# A minibinder against Qipengyuania calpastatin

## The starting design and how it sits

The starting design is an 81-residue helical minibinder that rests its third and fourth helices against the target, calpastatin from Qipengyuania (possibly a single domain of it).

Target sequence: MSTTTIERGRFAHFLSAQDGGTFERALGEIRSGAKTTHWMWFIFPQIAGLGSSANARKFALASAAEAAQFAAHDELGPRLFEATEALLDWAGTLSAEDILGPVDTVKLRSSMTLFEAACSAEDAQVFADVLDRFFDGERDPLTLAKL

Starting design: MSEPRSFEELLRQWGLEDPVLLEKARRIEASDDLERAYHAFMPAVARVMRERGAGLARIWRMFRAARRQLRRLQAERARRQ

Co-folded model of the target and the binder:
């Protein structure tokens, strides 16, 4: 029995939120250069305590350890990676704000800071690249304070 | 590396010729429900890769390659229908 059975139950609401073509739509919007529907909370999750909305609380990750489990999840990890790479394809052409708008740009920096900290240096490279290319290398101090 | 013509070929290109994985790959090719078969297949792939010491980044790249193969098979079937 795989150790991921409990992890799948813990992340079931992420899978449910991304089902029905929602992940594919989110990825397509990023690849088109403009987010137009609402998916930020569950595609690029943040550490708990940063947002006050119902969705911010619903999709918050409790710790770096939980973020590592999310990244290691057989479906959610690859989706996070693919969405992150899709953003990186725009580096040098569009800003994060151009793609996501100002509010979701703040969420992106928080999310990439979390996953960079949660993963090994080798695995974290894709998240570090977003921070370097879109945020001048600046990590989110609010996220770091909660690790 | 050339684009694989099947999920079995994808596994061979990645050195993942585990008997259980090969059987699941064949089930996808024969399945009436590609999405269901694919979602049963990929967790097994990830598990075998982890057991063999692959890091997350390598597993993530395998998933990207597998998604491309799924889309090709879906497109091929849509043209036949």
């Amino acid at each position: 029995m795989s150790t991921t059975t409990i992890e799948r139950g813990r992340f079931a609401h992420f899978l449910s939120a991304q089902d029905g073509g929602t992940f594919e739509r989110a990825l397509g919007e990023i690849r088109s250069g403009a987010k137009t529907t609402h998916w930020m909370w569950f595609i690029f999750p943040q550490i708990a305590g940063l947002g006050s909305s119902a969705n911010a609380r619903k999709f918050a990750l409790a710790s770096a350890a939980e973020a590592a489990q999310f990244a290691a999840h057989d479906e959610l990890g690859p989706r996070l990676f693919e969405a992150t790479e899709a953003l990186l394809d725009w580096a040098g052409t569009l800003s994060a704000e151009d793609i996501l708008g100002p509010v979701d740009t703040v969420k992106l920096r928080s999310s990439m800071t979390l996953f960079e900290a949660a993963c090994s240096a080798e695995d974290a490279q894709v998240f570090a690249d977003v921070l370097d290319r879109f945020f001048d290398g600046e990590r989110d101090p609010l996220t770091l304070a909660k690790l | 590396m050339s684009e694989p013509r099947s999920f079995e070929e994808l596994l061979r290109q990645w050195g993942l010729e585990d008997p259980v994985l090969l059987e699941k790959a064949r089930r996808i090719e024969a399945s009436d429900d590609l999405e269901r078969a694919y979602h049963a297949f990929m967790p097994a792939v990830a598990r075998v890769m982890r057991e063999r010491g692959a890091g997350l980044a390598r597993i993530w790249r395998m998933f990207r390659a597998a998604r491309r193969q799924l889309r090709r098979l879906q497109a091929e079937r849509a043209r036949r229908q």

Helix 4 supplies most of the contact. The binder's Leu56, Trp60, Arg61 and Phe63 cover a largely nonpolar target patch that includes Ala71, Pro78 and Phe81. Around it, the binder's Arg50, Arg64 and Arg67 form salt bridges with the target's Asp74, Glu85 and Glu82, respectively.

All structures and effects described here are computed predictions, and none has been confirmed by experiment. Each mutant is made from, and compared with, the current lead, meaning the best design up to that point.

## Helix 4 and the nonpolar patch

Q: The binder's Gly55 grazes target Asp123, and its Phe63 rests on target Pro78. Its Trp60 lies against the target's Ala71, Gly77, Pro78, Phe81, Asp123 and Phe127, and hydrogen-bonds to the Ala71 backbone. Is G55D+W60L+F63R expected to increase affinity?

A: No; a large decrease is expected. The mutant cannot be placed reliably on the target, so its contacts are unknown. Losing aromatic rings from the patch is a plausible cause, though the three substitutions cannot be judged separately.

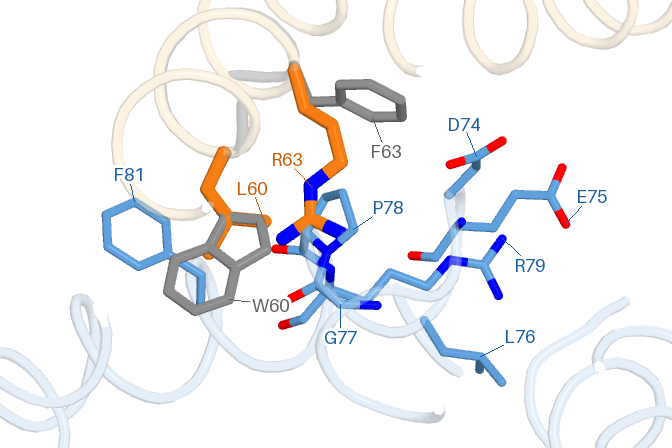
W60L and F63R near target Gly77, Pro78 and Phe81, with old side chains in gray, new ones in orange and target residues in blue. These views use one predicted model apiece and draw its polar contacts as dashes; the text follows the consensus of the predictions, so the two can differ.

Q: Binder Leu56 nestles against the target's Ala71, Ala72 and Asp123, with a backbone hydrogen bond to Asp123. If I introduce L56I, does predicted binding go down?

A: Yes, it drops sharply, and no dependable binding arrangement emerges. Isoleucine is as large and as nonpolar as leucine but branches closer to the backbone, which suggests that this site is sensitive to shape.

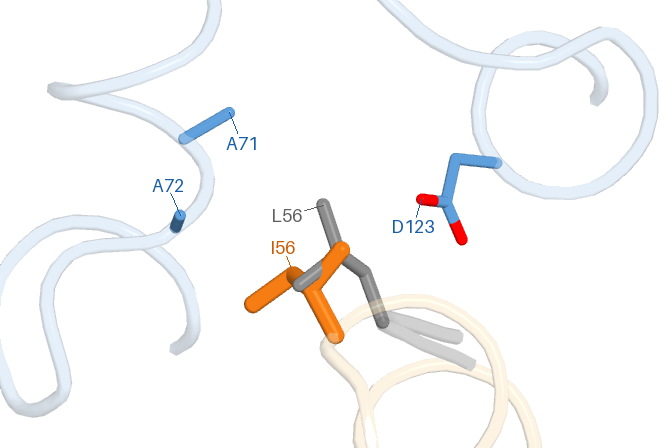
L56I beside target Ala71, Ala72 and Asp123.

Q: Binder Ala46 brushes target Asp74, and binder Leu56 sits against target Ala71, Ala72 and Asp123. Binder Arg67 pairs with target Glu82, close to the like charge of target Arg79. What does A46S+L56G+R67E do to predicted affinity?

A: It lowers it greatly, leaving the binder's position uncertain. Glycine removes the leucine's packing surface, and glutamate would face another acid in Glu82. Either could hurt, and the serine may also contribute.

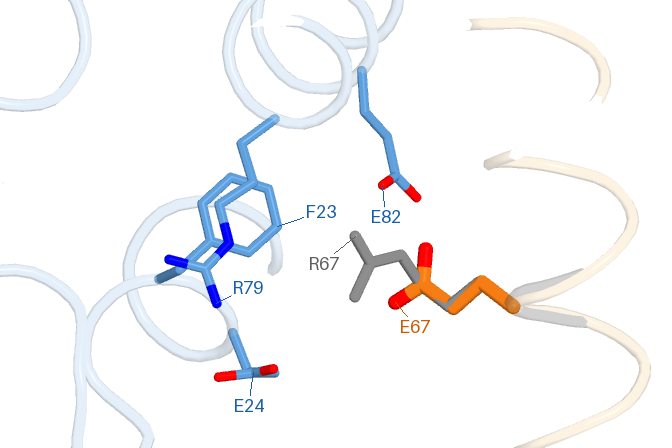
R67E with target Phe23, Glu24, Arg79 and Glu82.

Q: The ring of binder Phe63 lies on target Pro78. In your view, does F63K push modelled affinity up or down?

A: Down, and a long way, with no trustworthy contacts to inspect. Aromatic faces stack well against proline rings, and a flexible, charged lysine is probably a poor stand-in.

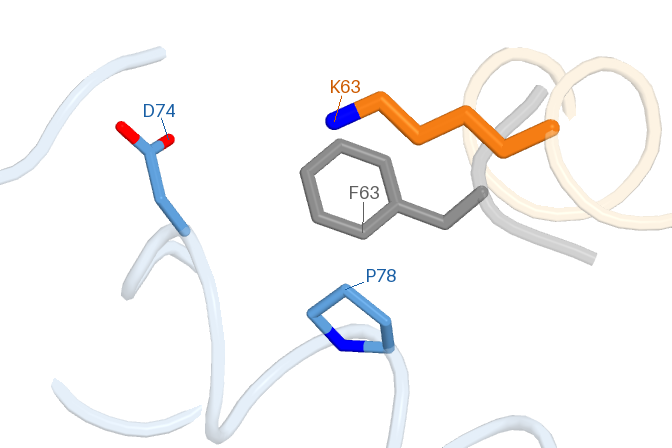
F63K near target Asp74 and Pro78.

Q: Binder Trp60 spans the target patch from Ala71 and Pro78 to Phe81 and Phe127. Is W60N expected to strengthen binding?

A: No; much weaker binding is expected, and the complex is poorly defined. Asparagine can donate a hydrogen bond, but it is likely too short and polar to replace the broad indole ring.

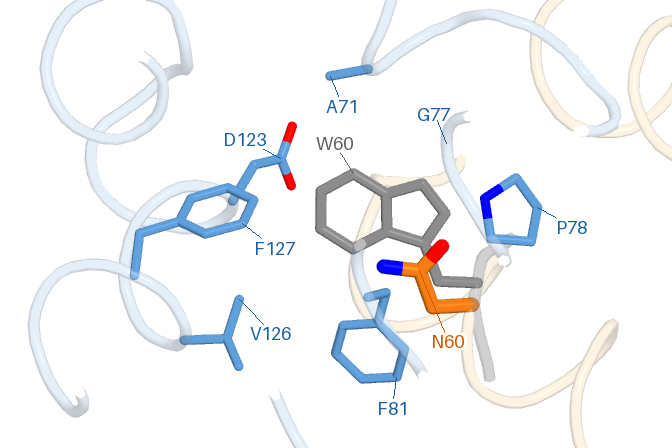
W60N among target Ala71, Pro78, Phe81, Val126 and Phe127.

Q: The backbone of binder Ala57 hydrogen-bonds to target Asp123. If I make A57V, does computed binding fall?

A: Yes, it falls, though less steeply than for the preceding mutants. The new contacts are unclear. Valine is branched and less comfortable in a helix, so it may disturb the close approach that the hydrogen bond needs.

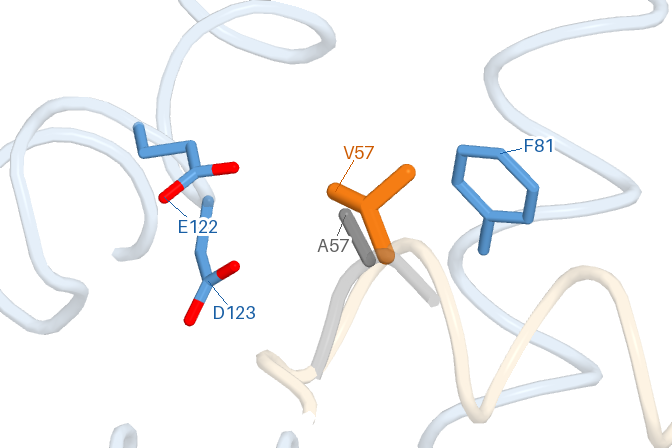
A57V with target Phe81, Glu122 and Asp123.

Q: Binder Ala46 lightly meets target Asp74, binder Leu56 contacts target Ala71, Ala72 and Asp123, and binder Phe63 covers target Pro78. What does A46S+L56G+F63Y do to modelled affinity?

A: It lowers it severely, and the binder finds no convincing placement. A46S and L56G also appear in an earlier poor mutant, which casts suspicion on that pair and leaves the effect of tyrosine unresolved.

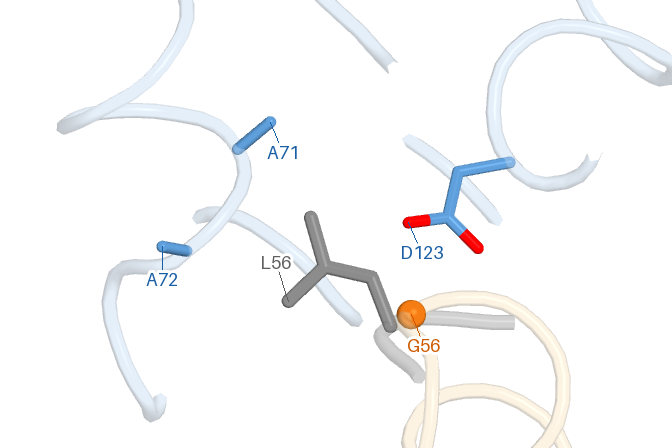
L56G next to target Ala71, Ala72 and Asp123.

## Helix 3 and the outer parts of helix 4

Q: The binder's Met42 and Arg71 have no consistent contact with the target, while its Arg61 leans on target Phe81. Would you expect M42T+R61A+R71D to move affinity up or down?

A: Up, by a large predicted margin, and this mutant becomes the current lead, carrying all three substitutions forward. Binder Asp71 forms a salt bridge with target Arg31, binder Thr42 just reaches target Pro78, and Ala61 makes no lasting contact. The binder's Arg64 now lies against target Phe81, and its Arg67 against target Arg31.

Reversing the charge near Arg31 plausibly helps, and shortening residue 61 may make room for Arg64. No substitution is tested alone, however, so the gain belongs to the set.

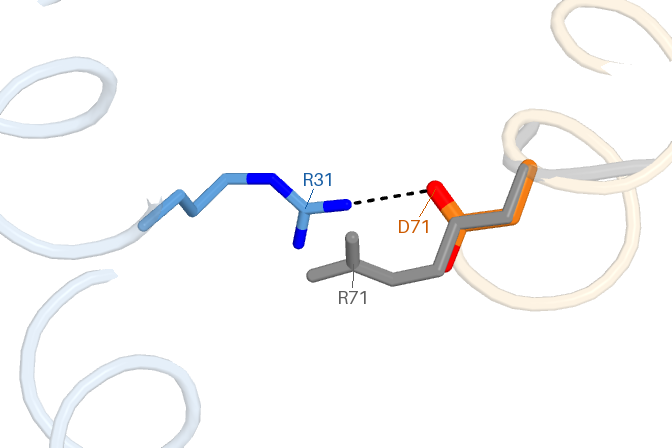
R71D with target Arg31.

Q: Binder Arg80, near the end of helix 4, has no steady partner on the target. Is R80A expected to increase affinity?

A: No; essentially no change is expected, and the substitution is not kept. Alanine does not engage the target either, so the position probably lies too far away to matter.

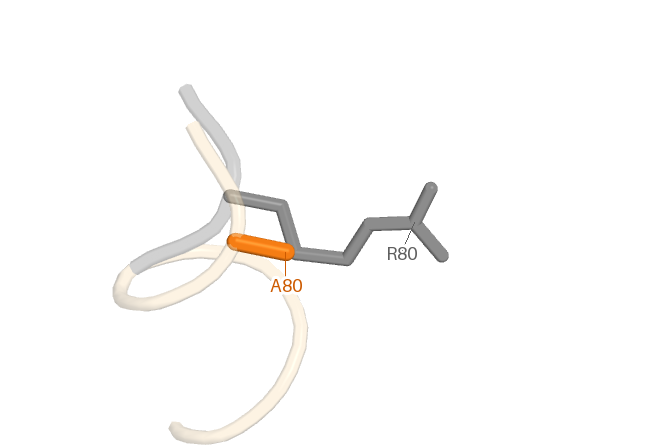
R80A, with no target residue near enough to be drawn.

Q: In the current lead, Ala46 on helix 3 skims the target's Asp74 and Pro78. If I introduce A46L, does predicted binding go down?

A: Yes, it drops steeply, and no reliable complex results. A light contact does not always mean spare room: alanine probably fits a gap too narrow for leucine.

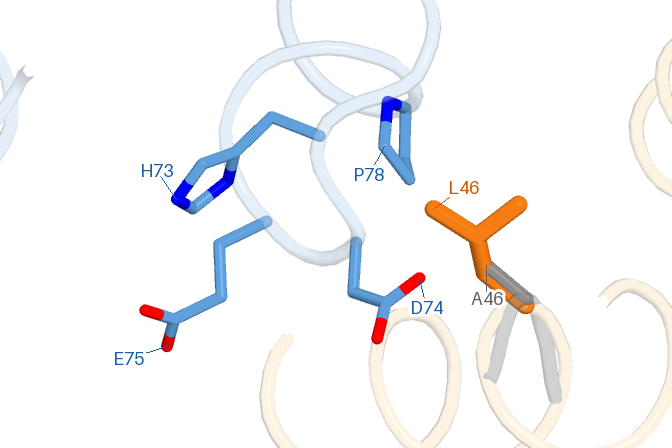
A46L near target His73, Asp74, Glu75 and Pro78.

## Along the contact face of helix 4

Q: Binder Trp60 now sits against the target's Phe81, Asp123, Val126 and Phe127. What does W60E do to computed affinity?

A: It lowers it greatly, and the binding geometry becomes uncertain. Glutamate would give up the ring's packing and put a negative charge among nonpolar residues and beside Asp123, both of which are likely to be costly.

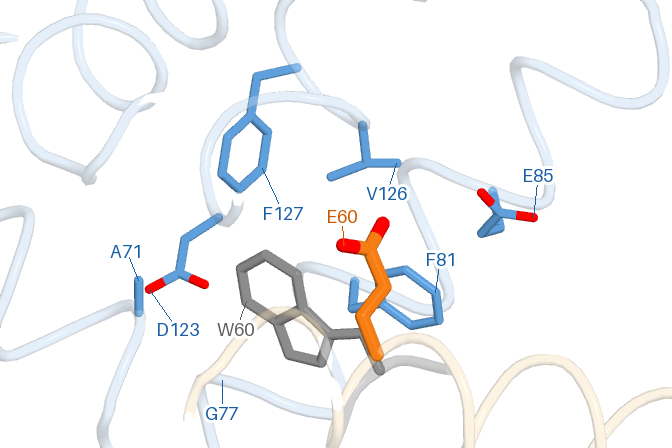
W60E among target Phe81, Asp123, Val126 and Phe127.

Q: Binder Arg67 forms a salt bridge with target Glu82 and lies alongside target Arg31, despite their like charges. Do you think R67Q pushes predicted affinity up or down?

A: Far down, with no clear docking position. Glutamine removes any repulsion from Arg31, but the salt bridge and the long side chain's packing appear to be worth more.

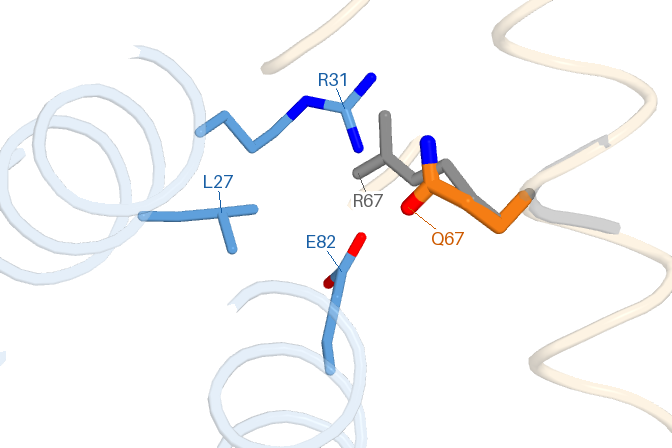
R67Q with target Leu27, Arg31 and Glu82.

Q: Binder Ala57 touches target Glu122 and retains its backbone hydrogen bond to target Asp123. Is A57G expected to raise affinity?

A: No; a large decrease is expected, and the contacts cannot be read with confidence. Glycine loses the methyl group and tends to loosen helices. Taken with the valine result, this suggests a need for a small, helix-favoring side chain.

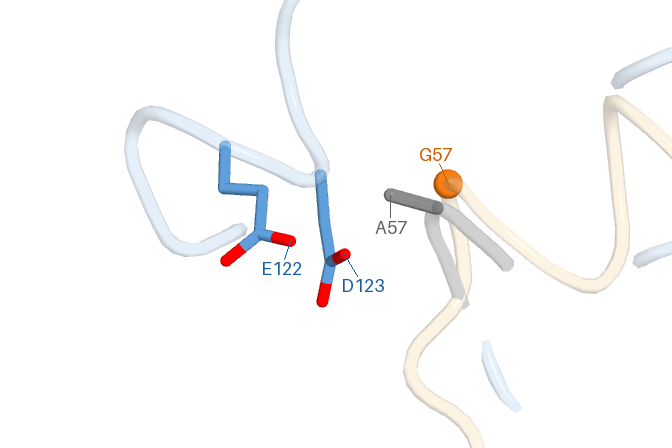
A57G beside target Glu122 and Asp123.

Q: Binder Leu56 still fits against the target's Ala71, Ala72 and Asp123. If I introduce L56G alone, does modelled binding weaken?

A: Yes, greatly, and the binder has no well-defined seat. As with isoleucine, loss of leucine's particular fit is the likely reason. This substitution could account for both earlier mutants that contain it, although their other substitutions are not thereby shown to be harmless.

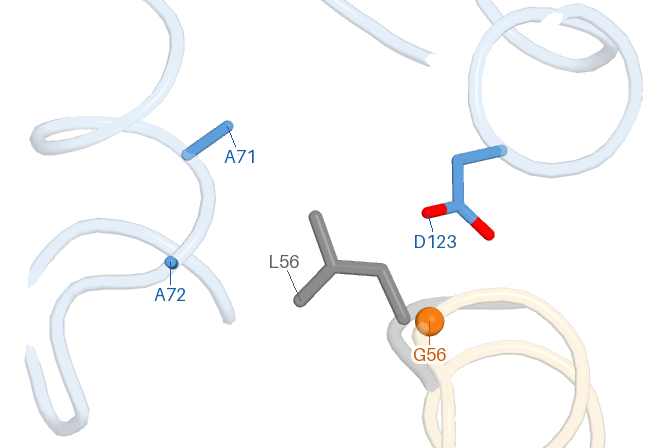
L56G with target Ala71, Ala72 and Asp123.

## The middle of helix 4

Q: Binder Met62 makes no sustained contact with the target. What does M62F do to predicted affinity?

A: It raises it, and this mutant becomes the current lead. Phe62 has no regular target contact either, but binder Ala46 now sits more firmly against target Asp74. The contacts do not fully explain the gain; the ring may alter packing within the binder and so adjust helix 3.

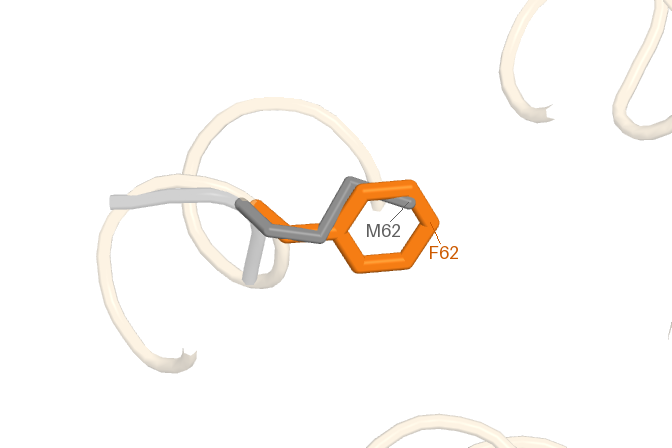
M62F, with no target residue close enough to be shown.

Q: With Phe62 in place, binder Trp60 still meets the target's Phe81, Asp123, Val126 and Phe127. In this setting, would you expect W60N to send affinity up or down?

A: Down, by a wide predicted margin, as in the starting design. The placement is again unreliable, so the gains made elsewhere apparently cannot make up for the missing ring.

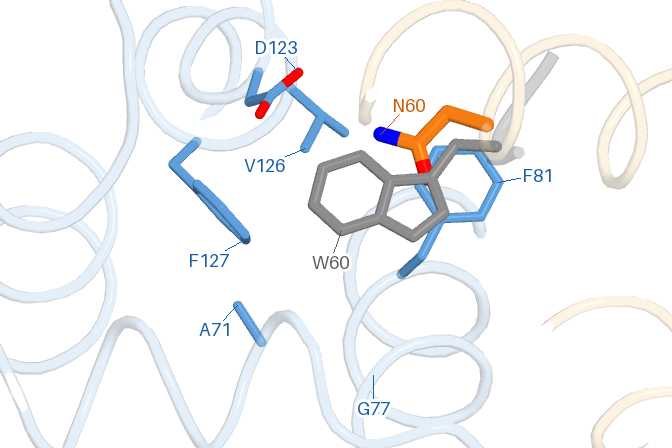
W60N near target Phe81, Asp123, Val126 and Phe127.

Q: Binder Trp60 presents its indole to those same target residues. Is W60Y expected to increase affinity?

A: No; a large decrease is expected, with no credible bound arrangement. Tyrosine is aromatic, but it is smaller and ends in a polar hydroxyl. Every replacement tried here is consistent with a site that needs tryptophan's size and shape.

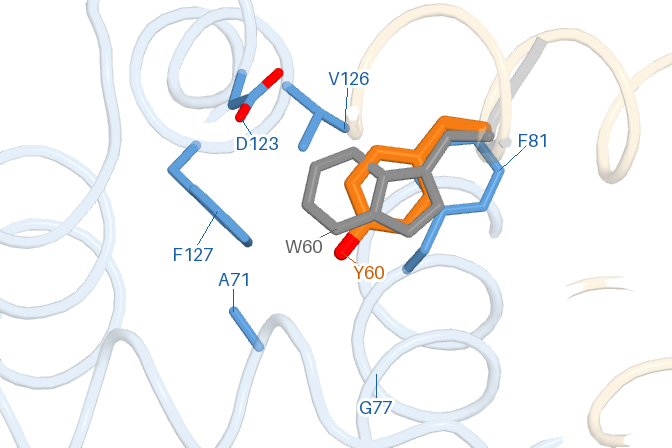
W60Y among target Phe81, Asp123, Val126 and Phe127.

## The whole interface

The best design overall carries M42T+R61A+M62F+R71D. It is predicted to bind far better than the starting design, and its interface is modelled with confidence.

Final design: MSEPRSFEELLRQWGLEDPVLLEKARRIEASDDLERAYHAFTPAVARVMRERGAGLARIWAFFRAARRQLDRLQAERARRQ

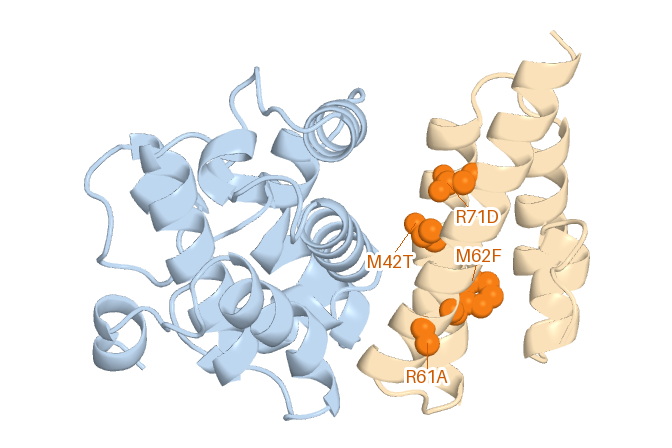
The final complex, with the target in pale blue, the binder in pale orange and side chains that differ from the start as orange spheres.

The predictions favor a nonpolar core on binder helix 4: leucine at 56 against target Ala71 and Ala72, tryptophan at 60 against target Phe81, Val126 and Phe127, and phenylalanine at 63 over target Pro78 and Phe81. Where the chains approach closely, at binder positions 46 and 57, they favor alanine.

Around this core, the favored design matches the target's charges. Its Arg50, Arg64 and Arg67 pair with target Asp74, Glu85 and Glu82, and its Asp71, which arrives together with Thr42 and Ala61, pairs with target Arg31. On binder helix 3, His39 lies against target Phe23 and hydrogen-bonds to target Glu24 and Glu82, while Pro43 and Arg47 rest on target Glu75 and Asp74. Away from direct contact, phenylalanine is preferred to methionine at binder position 62.

The predictions argue against replacing the binder's Trp60, reshaping or removing the Leu56 side chain, putting a positive charge at 63, adding bulk at 46 or 57, placing glycine at 57, or giving up the Arg67 salt bridge.